Biochemist: A lysine in the N-terminal loop of the target, a dynein light chain from Pentapetalae, sits among two aromatic rings and two aspartates of our starting antibody Fv.

The target sequence is: MLEGKALIEDTDMPVKMQIQAMACASQALDVYDVLDCKSIAAHIKKEFDKKYGGGWQCVVGSNFGCFFTHTKGTFIYFTLETLNFLIFKGASSPPSSPR

The starting Fv is: VH: EVQLVQSGAEVKKPGESLKISCKGSGYRFSIYYIGWVRQMPGKGLEWMGDIFPGDGDTTYSEKFKVQVTISADKSISTAYLQWSSLKASDTAMYYCARSPPFGSLLPPSPLDYWGQGTLVTVSS VL: DIVMTQTPLSLSVTPGQPASISCRSSQSLVNSYGLDPLHWYLQKPGQSPQLLIYKFLGPQSGVPDRFSGSGSGTDFTLKISRVEAEDVGVYYCSQGLQYPPTFGQGTKVEIK

Structure prediction before any mutation:
Amino acid sequence: MLEGKALIEDTDMPVKMQIQAMACASQALDVYDVLDCKSIAAHIKKEFDKKYGGGWQCVVGSNFGCFFTHTKGTFIYFTLETLNFLIFKGASSPPSSPR
Amino acid sequence: EVQLVQSGAEVKKPGESLKISCKGSGYRFSIYYIGWVRQMPGKGLEWMGDIFPGDGDTTYSEKFKVQVTISADKSISTAYLQWSSLKASDTAMYYCARSPPFGSLLPPSPLDYWGQGTLVTVSS
Amino acid sequence: DIVMTQTPLSLSVTPGQPASISCRSSQSLVNSYGLDPLHWYLQKPGQSPQLLIYKFLGPQSGVPDRFSGSGSGTDFTLKISRVEAEDVGVYYCSQGLQYPPTFGQGTKVEIK
């Protein structure tokens, strides 16, 4: 009974940001075909960059694995329709240092 | 552009059946709730129930759950509100409205786009 | 059911002046995530209601910035900083905390 409803699988985002993520995904699905995952992901990333500052990443697909490091409070993984959505802001690079 | 277009006004007699429709366009119909709201003449807004067309999950206000049936046909992007036996007290404006699919976080809200309304008049 | 109570039920305002509408819920609207799902709608004469204020999503597209919502818990306020002729209609608050969603009685705003 998960098809067609947004279901959050995992997140550390503030709830307002979680709602924005799902709203962006719904909006992207209003415009783009469900098979056009690149355009959906690009749309979501661009909206997050506008609203929360640059550096956001978005992955959209029906089946994928991922492993990543993210800035605290910027991660969400949820499903909507047959698609999985991953949104996060990458971790900052450490200061340059000689190695 | 998001649109909800409802079927036309109805004039009915008590005891007759009625099914009114709400057709969504400009968005992915199956992933948004459709709610039904009654407005009696000169009165405020009353939520009647909603449906999620993607899976048919339906929730009713206790006041209305034995009086109406809510359904949807996602293949034609249409939701329905239906009476098996109208009463004169069913005379009202009926709106359909869309709400986001935020399930467990924010069930029943907000109603972000509304249909134009269907006036139902039930008189002897 | 959560009862939503609006005050005043009617308001007559000179153009360009501020207006304020109160909405009170019969119980706290704070959910387990610390959010208050309270929304405002405007029904202009002869029209369908329209969503005016989203509590959680920031400024809404197409809604003038003279409209703002505030409050928390059980007490909420809609403010119009400068009322214009196009703002005439009935304003409703609504809670989205639990089924069934419920509306306030409405506040009719008129221009004097």
């Amino acid at each position: 009974m998960l098809e067609g409803k947004a279901l959050i699988e995992d997140t550390d985002m503030p709830v307002k940001m979680q709602i924005q993520a799902m709203a962006c995904a719904s909006q992207a699905l209003d415009v783009y075909d469900v098979l056009d995952c690149k355009s959906i992901a690009a749309h979501i990333k661009k909206e997050f960059d506008k609203k929360y500052g640059g550096g956001w990443q978005c992955v959209v697909g029906s089946n994928f694995g991922c492993f990543f490091t993210h800035t605290k409070g910027t991660f969400i993984y949820f499903t909507l329709e047959t698609l999985n959505f991953l949104i996060f802001k990458g971790a900052s690079s450490p200061p340059s240092s000689p190695r | 552009e998001v649109q909800l277009v409802q079927s036309g006004a109805e004039v009915k007699k008590p005891g007759e059946s009625l099914k009114i429709s709400c057709k969504g366009s400009g968005y992915r119909f199956s992933i948004y709730y459709i709610g039904w709201v009654r407005q009696m003449p000169g009165k405020g807004l009353e939520w009647m129930g909603d449906i999620f067309p993607g899976d048919g999950d339906t929730t009713y206000s206790e006041k209305f759950k034995v009086q109406v049936t809510i359904s949807a046909d996602k293949s034609i992007s249409t939701a329905y509100l239906q009476w098996s036996s109208l009463k004169a007290s069913d005379t009202a404006m009926y709106y359909c409205a869309r709400s986001p699919p935020f399930g467990s976080l924010l069930p029943p809200s907000p109603l972000d786009y509304w249909g134009q309304g269907t006036l139902v008049t039930v008189s002897s | 059911d959560i009862v939503m109570t609006q005050t005043p039920l009617s308001l007559s305002v000179t153009p360009g002046q501020p207006a304020s509408i109160s909405c009170r819920s019969s119980q706290s609207l704070v959910n387990s995530y610390g959010l208050d799902p309270l929304h405002w709608y405007l029904q202009k004469p002869g029209q369908s209601p329209q969503l005016l204020i989203y509590k959680f999503l920031g400024p809404q597209s197409g809604v003038p910035d003279r409209f703002s919502g505030s409050g928390s818990g059980t007490d909420f306020t809609l403010k119009i900083s400068r009322v214009e002729a196009e703002d005439v209609g009935v304003y409703y608050c609504s809670q989205g905390l639990q089924y069934p969603p419920t509306f306030g009685q409405g506040t009719k705003v008129e221009i004097k």

How do they meet?

Structural biologist: Every structure and binding effect here is a computed prediction, not a measurement. Antibody residues carry HC or LC for heavy or light chain, and numbering is sequential along each chain. That lysine is target Lys5. Elsewhere, CDR-H1 lies against target Leu29, Asp30, Leu80 and Glu81, while CDR-H3 and the LC cover a helix bearing target Val15, Ile19, Met22 and Ala23.

Biochemist: The first round puts lysine in place of HC Phe29, asparagine in place of HC Ile31 and aspartate in place of HC Pro101. What happens?

Structural biologist: The combination is predicted to be beneficial and becomes the current lead. HC Asn31 gives up isoleucine's contact with target Leu29 but stays against Leu80 and Glu81, adding a hydrogen bond to the latter. HC Asp101 bonds to the target Ala6 backbone, as proline did, and also meets Lys5. HC position 29 makes no steady contact either way. The extra polar pairing may help, but no edit can be credited alone.

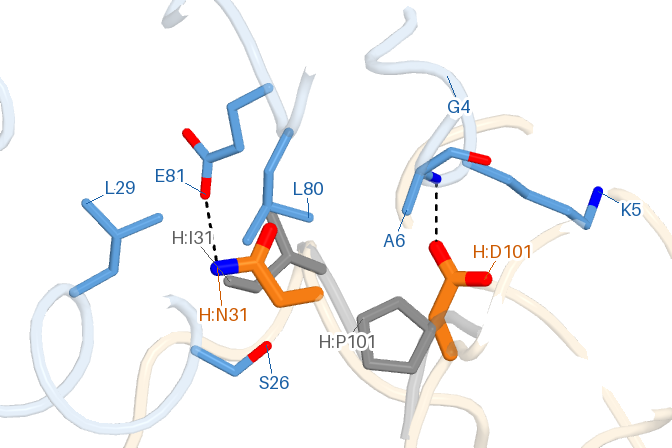
HC Asn31 and HC Asp101 near target Lys5, Ala6, Leu80 and Glu81, with old side chains gray, new ones orange and target residues blue. Only one of the repeated predictions is pictured each time, with dashes for its possible hydrogen bonds; a bond that most other predictions lack is treated as absent in the text.

Biochemist: What about tryptophan in place of HC Tyr33, with threonine in place of LC Tyr54?

Structural biologist: That pair underperforms in silico. Tryptophan still rests against target Lys5, but HC Asp57 loses its packing there, as does HC Asp101 at target Ala6. In the framework, LC Thr54 drops tyrosine's glancing contact with target Ile19. The larger ring may displace its neighbours, though either edit could be responsible.

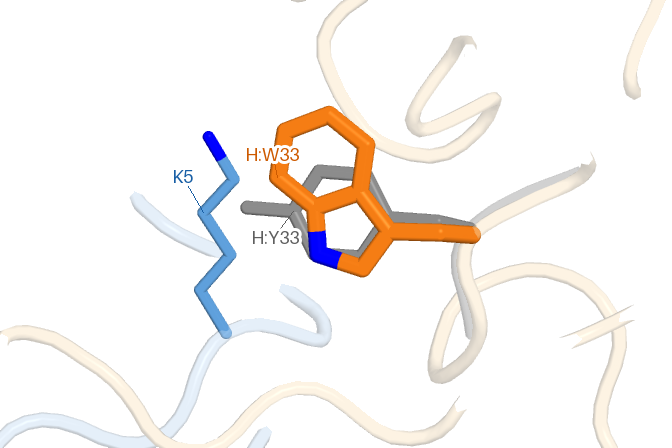
Tryptophan in place of HC Tyr33, beside target Lys5.

Biochemist: And in CDR-H2, aspartate in place of HC Phe52 and asparagine in place of HC Asp55?

Structural biologist: The variant is far less likely to bind, by the model. In the current lead, the ring lies against target Gly4 and Lys5, and HC Asp55 forms a salt bridge with that lysine. Removing both plausibly loosens the hold on this loop, but no reliable arrangement emerges to show what the replacements do.

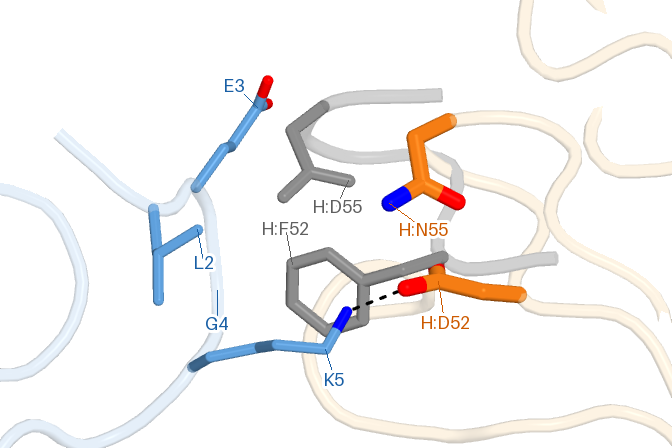
HC Asp52 and HC Asn55, with target Glu3, Gly4 and Lys5.

Biochemist: How does arginine in place of HC Ser30 fare, alongside tyrosine in place of LC Leu57?

Structural biologist: Together they are predicted to be deleterious. Serine's hydrogen bonds to target Glu3 and Glu81 give way to simple packing, with no salt bridge despite arginine's charge. LC Tyr57 meets target Gln20 and Ala23 where leucine met Ile19 and Gln20, and LC Leu35 also loses target Ile19. Either the missing bonds or the uncovered hydrophobic side chain could explain it.

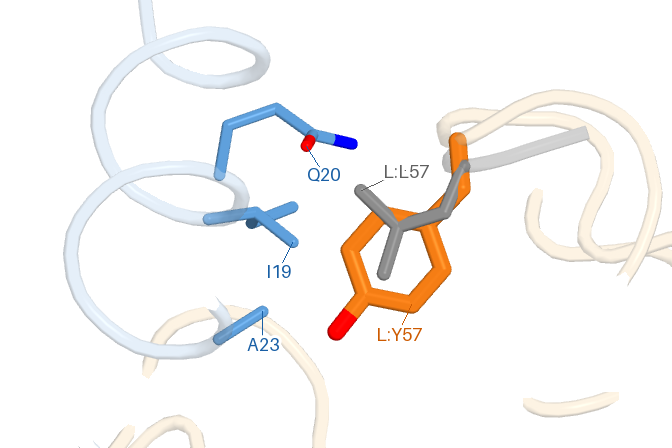
Tyrosine in place of LC Leu57, near target Ile19, Gln20 and Ala23.

Biochemist: Suppose the only edit is glutamate in place of HC Phe52?

Structural biologist: It underperforms by a wide margin in silico, and its placement is uncertain. An acid beside target Lys5 sounds attractive, but HC Asp55 and HC Asp57 already supply negative charge. I infer that another carboxylate is a poor exchange for a ring that covers target Gly4 and the lysine's hydrocarbon stem.

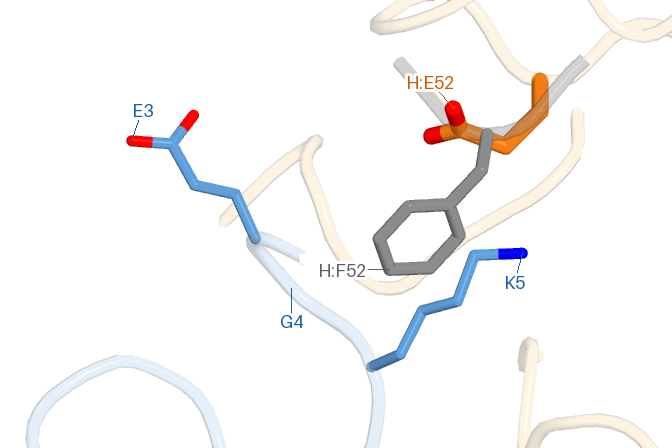
Glutamate in place of HC Phe52, with target Glu3, Gly4 and Lys5.

Biochemist: In CDR-H3, what does leucine in place of HC Gly103 do?

Structural biologist: The model makes binding much less likely. Glycine only grazes target Ala6 and Met22, but it fits tight spaces and allows backbone angles that other residues resist. Leucine may crowd the site or distort the loop; without a dependable complex, I can't say which.

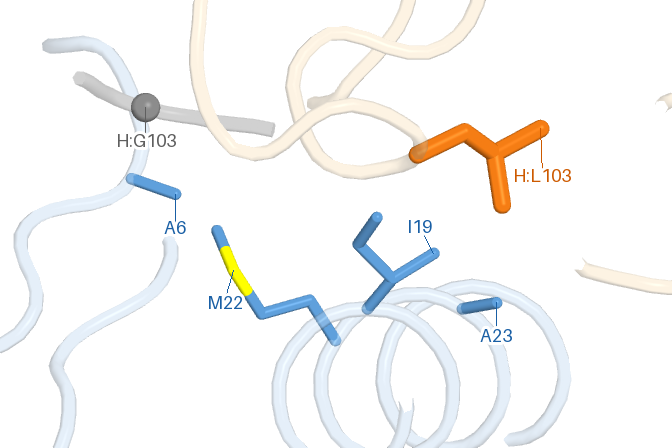
HC Leu103 overlaid on the earlier design's pose, near target Ala6, Ile19, Met22 and Ala23.

Biochemist: Now CDR-H1: histidine in place of HC Arg28, phenylalanine in place of HC Ser30 and aspartate in place of HC Asn31?

Structural biologist: This set is predicted to be strongly deleterious. All three existing residues engage target Glu81, arginine through a salt bridge and the others through hydrogen bonds. The new contacts are unresolved, but removing a positive charge and a hydroxyl while adding an acid probably suits that glutamate poorly.

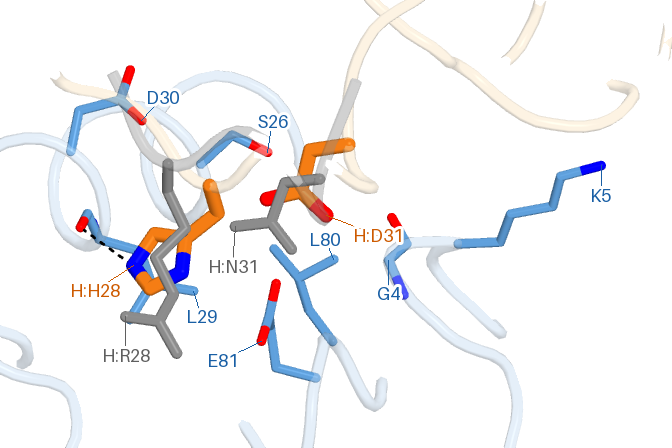
HC His28 and HC Asp31, with target Leu29, Asp30, Leu80 and Glu81.

Biochemist: What comes of arginine in place of HC Phe102, phenylalanine in place of HC Gly103 and glutamate in place of HC Leu105?

Structural biologist: They underperform severely in silico, leaving no trustworthy structure. In the current lead, HC Phe102 covers target Ile19 and Ala23, and HC Leu105 covers target Ile8 and Ile19. Burying charges against that nonpolar surface should be costly, and bulk at the glycine may add to the cost.

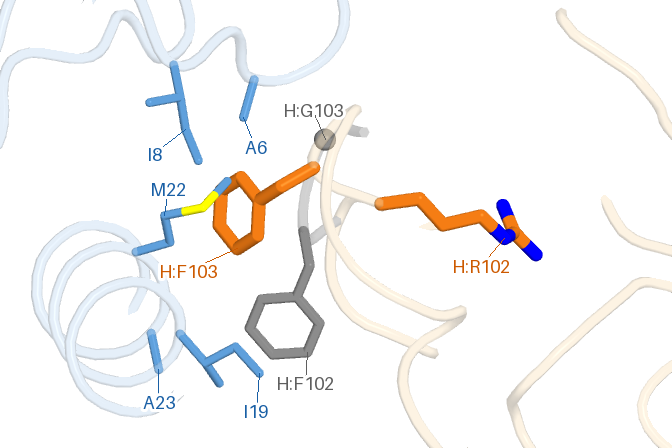
HC Arg102 and HC Phe103 overlaid on the earlier design's pose, near target Ile8, Ile19, Met22 and Ala23.

Biochemist: And alanine in place of HC Tyr32?

Structural biologist: That design is less likely to bind, by the model. Tyrosine leans on target Asp30 and hydrogen-bonds to it, whereas alanine makes no lasting contact. HC Arg28 also loses its backbone bond to target Asp30, and HC Asn31 its bond to target Glu81. HC Val2 picks up contact with the aspartate, apparently without compensating.

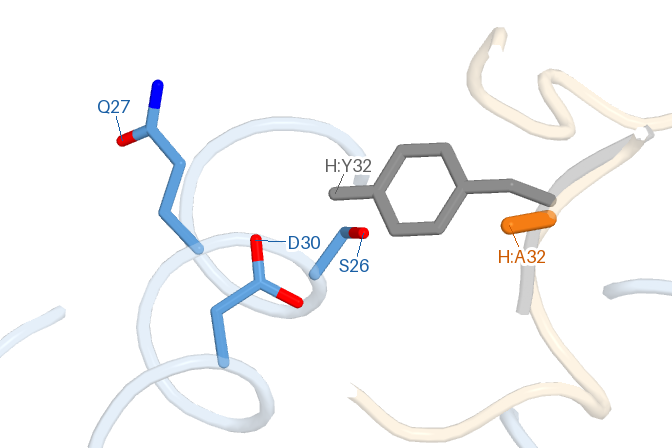
Alanine in place of HC Tyr32, near target Ser26, Gln27 and Asp30.

Biochemist: How about tyrosine in place of HC Asp57?

Structural biologist: A large deleterious effect is predicted. The aspartate sits against target Lys5 and forms a salt bridge that neutral tyrosine cannot make. Lost charge or added bulk could be the cause, since the variant cannot be placed with confidence.

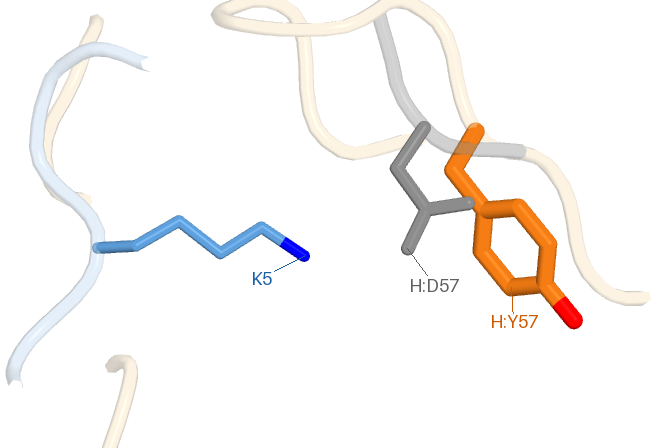
Tyrosine in place of HC Asp57, beside target Lys5.

Biochemist: This round has methionine in place of HC Pro100 and tyrosine in place of HC Asp101. What is the result?

Structural biologist: It outperforms the current lead in silico, so both edits carry forward. Proline had no steady partner, while methionine's flexible side chain reaches target Ala23 and Ser26. Tyrosine stays against target Lys5 but gives up aspartate's bond to Ala6. HC Ser30 gains a hydrogen bond to the target Gly4 backbone, while HC Arg28 and HC Asn31 lose theirs to target Asp30 and Glu81, respectively. Broader packing may outweigh those losses, though the two edits aren't separated.

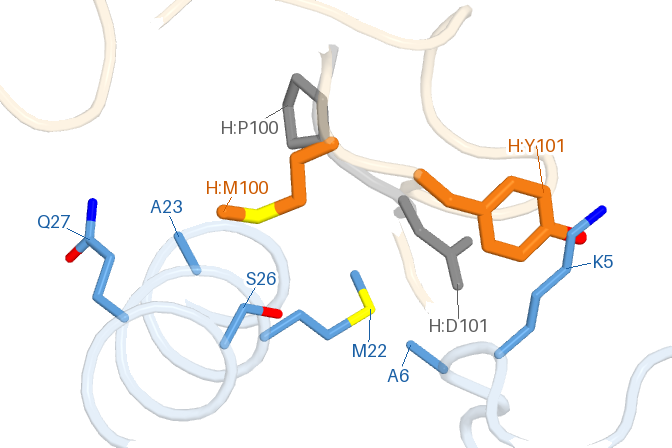
HC Met100 and HC Tyr101, with target Lys5, Ala6, Ala23 and Ser26.

Biochemist: What of serine in place of HC Lys29, proline in place of HC Met100 and serine in place of HC Tyr101?

Structural biologist: By the model, binding becomes less likely. Proline abandons target Ala23 and Ser26, HC Ser101 merely brushes target Lys5 and Ala6, and HC Ser29 loses a faint touch on target Glu81. The hydrogen bonds from HC Arg28 and HC Asn31 return, while that to target Gly4 goes. This again suggests that the CDR-H3 packing is worth more than the restored bonds.

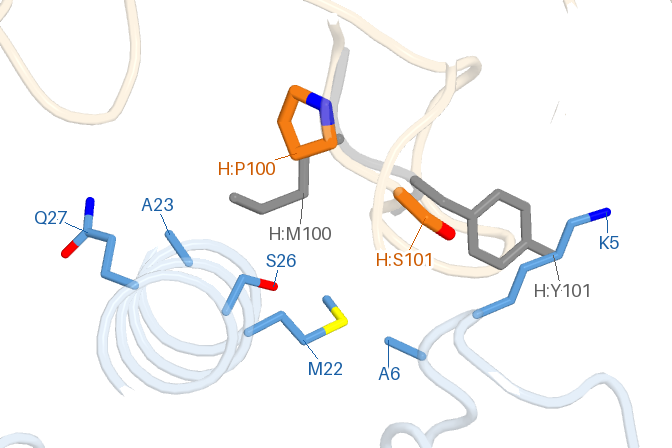
HC Pro100 and HC Ser101, with target Lys5, Ala6, Ala23 and Ser26.

Biochemist: And methionine in place of HC Tyr32, with aspartate in place of HC Phe52?

Structural biologist: The pair is predicted to be deleterious. Methionine trades tyrosine's now marginal contacts with target Ser26, Gln27 and Asp30 for a marginal one with Lys5. HC Asp52 does form a salt bridge with target Lys5 here, but the ring's packing goes, as does the hydrogen bond from HC Tyr33 to that lysine. A new salt bridge needn't repay what it displaces.

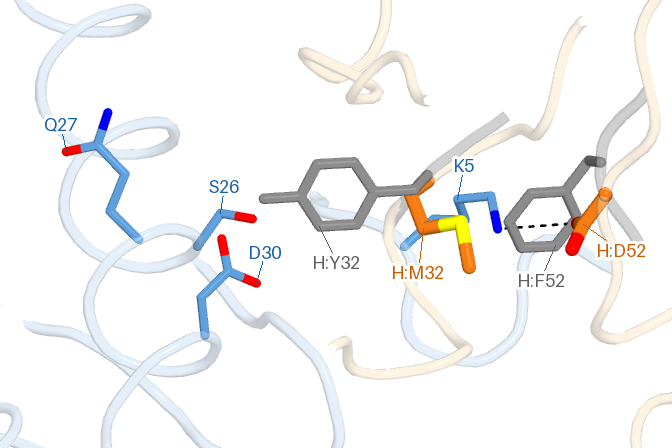
HC Asp52 and HC Met32, with target Lys5, Ser26, Gln27 and Asp30.

Biochemist: What happens with lysine in place of HC Arg98 and tryptophan in place of HC Tyr101?

Structural biologist: That variant greatly underperforms in silico. Arginine forms a salt bridge with target Asp30, and tyrosine lies along target Lys5; their replacements have no credible placement. Lysine lacks arginine's forked bonding geometry and tryptophan is bulkier than tyrosine, so shape may matter at either position.

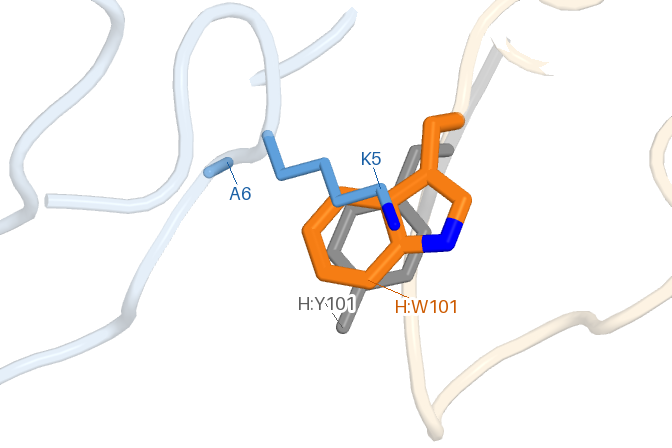
Tryptophan in place of HC Tyr101, near target Lys5 and Ala6.

Biochemist: In CDR-L1, what about phenylalanine in place of LC Tyr33?

Structural biologist: It is predicted to be neutral, and the current lead stays. Either ring rests on target Val15, so the hydroxyl seems dispensable. Elsewhere, LC Phe56 gains target Ile19 while CDR-H1 loses contacts with target Glu81 and Ala6.

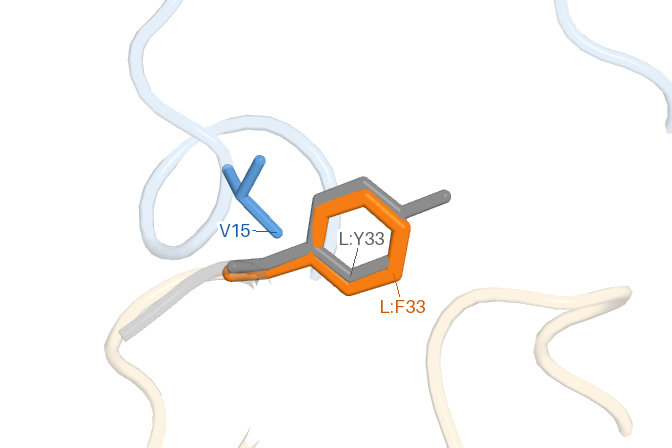
Phenylalanine in place of LC Tyr33, beside target Val15.

Biochemist: And tyrosine in place of HC Phe52?

Structural biologist: This design is more likely to bind, by the model, and becomes the current lead. The ring remains against target Lys5, and tyrosine adds a hydrogen bond to the target Glu3 backbone. LC Phe56 gains target Ile19, although HC Asp55 loses its salt bridge to target Lys5 and HC Asn31 its packing on target Ala6. The benefit probably comes from adding a hydroxyl while keeping the aromatic face.

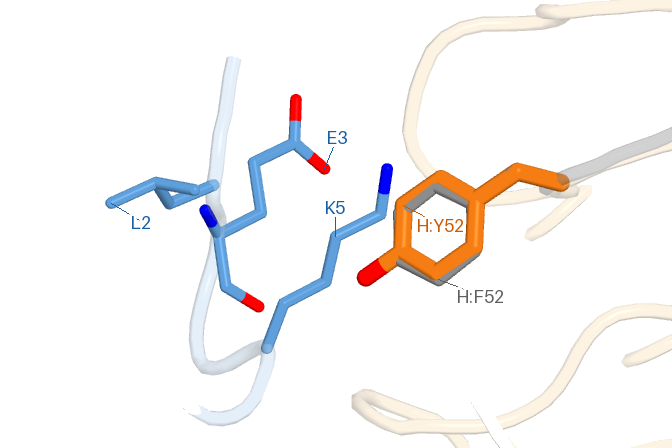
Tyrosine in place of HC Phe52, with target Leu2, Glu3 and Lys5.

Biochemist: How does aspartate in place of HC Ser30 fare, with tryptophan in place of LC Leu35?

Structural biologist: They are predicted to be highly deleterious. Serine hydrogen-bonds to target Glu81 and the Gly4 backbone, and leucine fits against target Val15, Lys16 and Ile19. The acid might repel that glutamate and tryptophan might crowd the helix, but the modelled complex is too uncertain to tell.

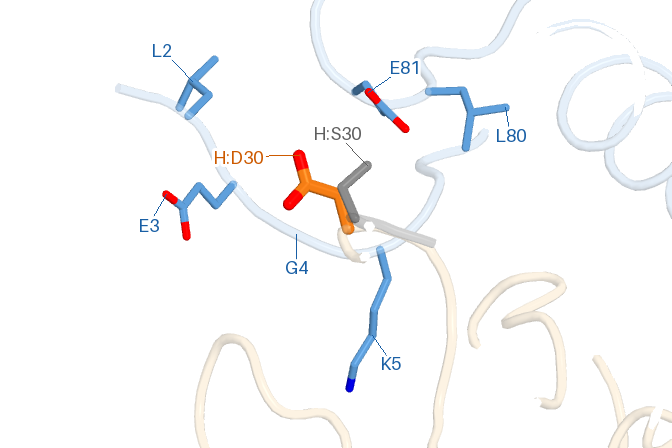
Aspartate in place of HC Ser30, near target Glu3, Gly4 and Glu81.

Biochemist: Which design comes out best overall?

Structural biologist: The one carrying HC Lys29, Asn31, Tyr52, Met100 and Tyr101, with the LC unchanged. It far outperforms the starting Fv in silico, and its interface is confidently predicted.

Its sequence is: VH: EVQLVQSGAEVKKPGESLKISCKGSGYRKSNYYIGWVRQMPGKGLEWMGDIYPGDGDTTYSEKFKVQVTISADKSISTAYLQWSSLKASDTAMYYCARSMYFGSLLPPSPLDYWGQGTLVTVSS VL: DIVMTQTPLSLSVTPGQPASISCRSSQSLVNSYGLDPLHWYLQKPGQSPQLLIYKFLGPQSGVPDRFSGSGSGTDFTLKISRVEAEDVGVYYCSQGLQYPPTFGQGTKVEIK

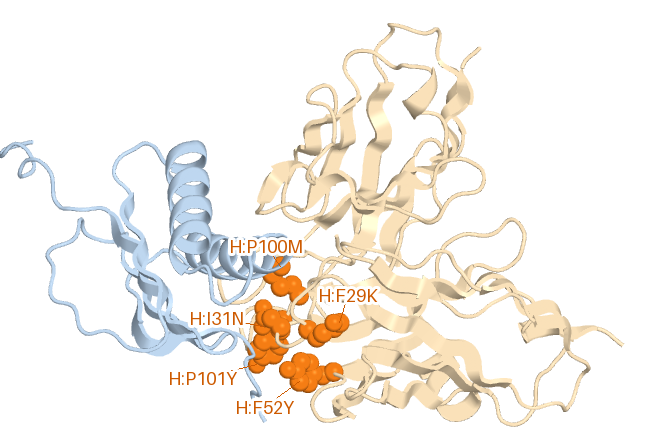
The whole final complex, with the target pale blue, the binder pale orange and side chains that differ from the start as orange spheres.

Biochemist: So what does this target want from a binder?

Structural biologist: The predictions favor tyrosines around target Lys5, at HC positions 33, 52 and 101, with HC Asp57 retained. At the target's acidic residues they favor positive or neutral polar partners: HC Arg28 and HC Ser30 for Glu81, and HC Arg98 for Asp30. Along the target helix they favor hydrophobic cover from HC Met100, Phe102 and Leu105 and LC Leu35, Phe56 and Leu57, plus tyrosine or phenylalanine at LC position 33.

They disfavor an acid at HC position 52, bulk at HC Gly103 and trimming HC Tyr32 to alanine. Less certainly, because those edits came in groups, they also disfavor acids facing target Glu81, charges against target Ile19 and tryptophan where a smaller side chain already fits.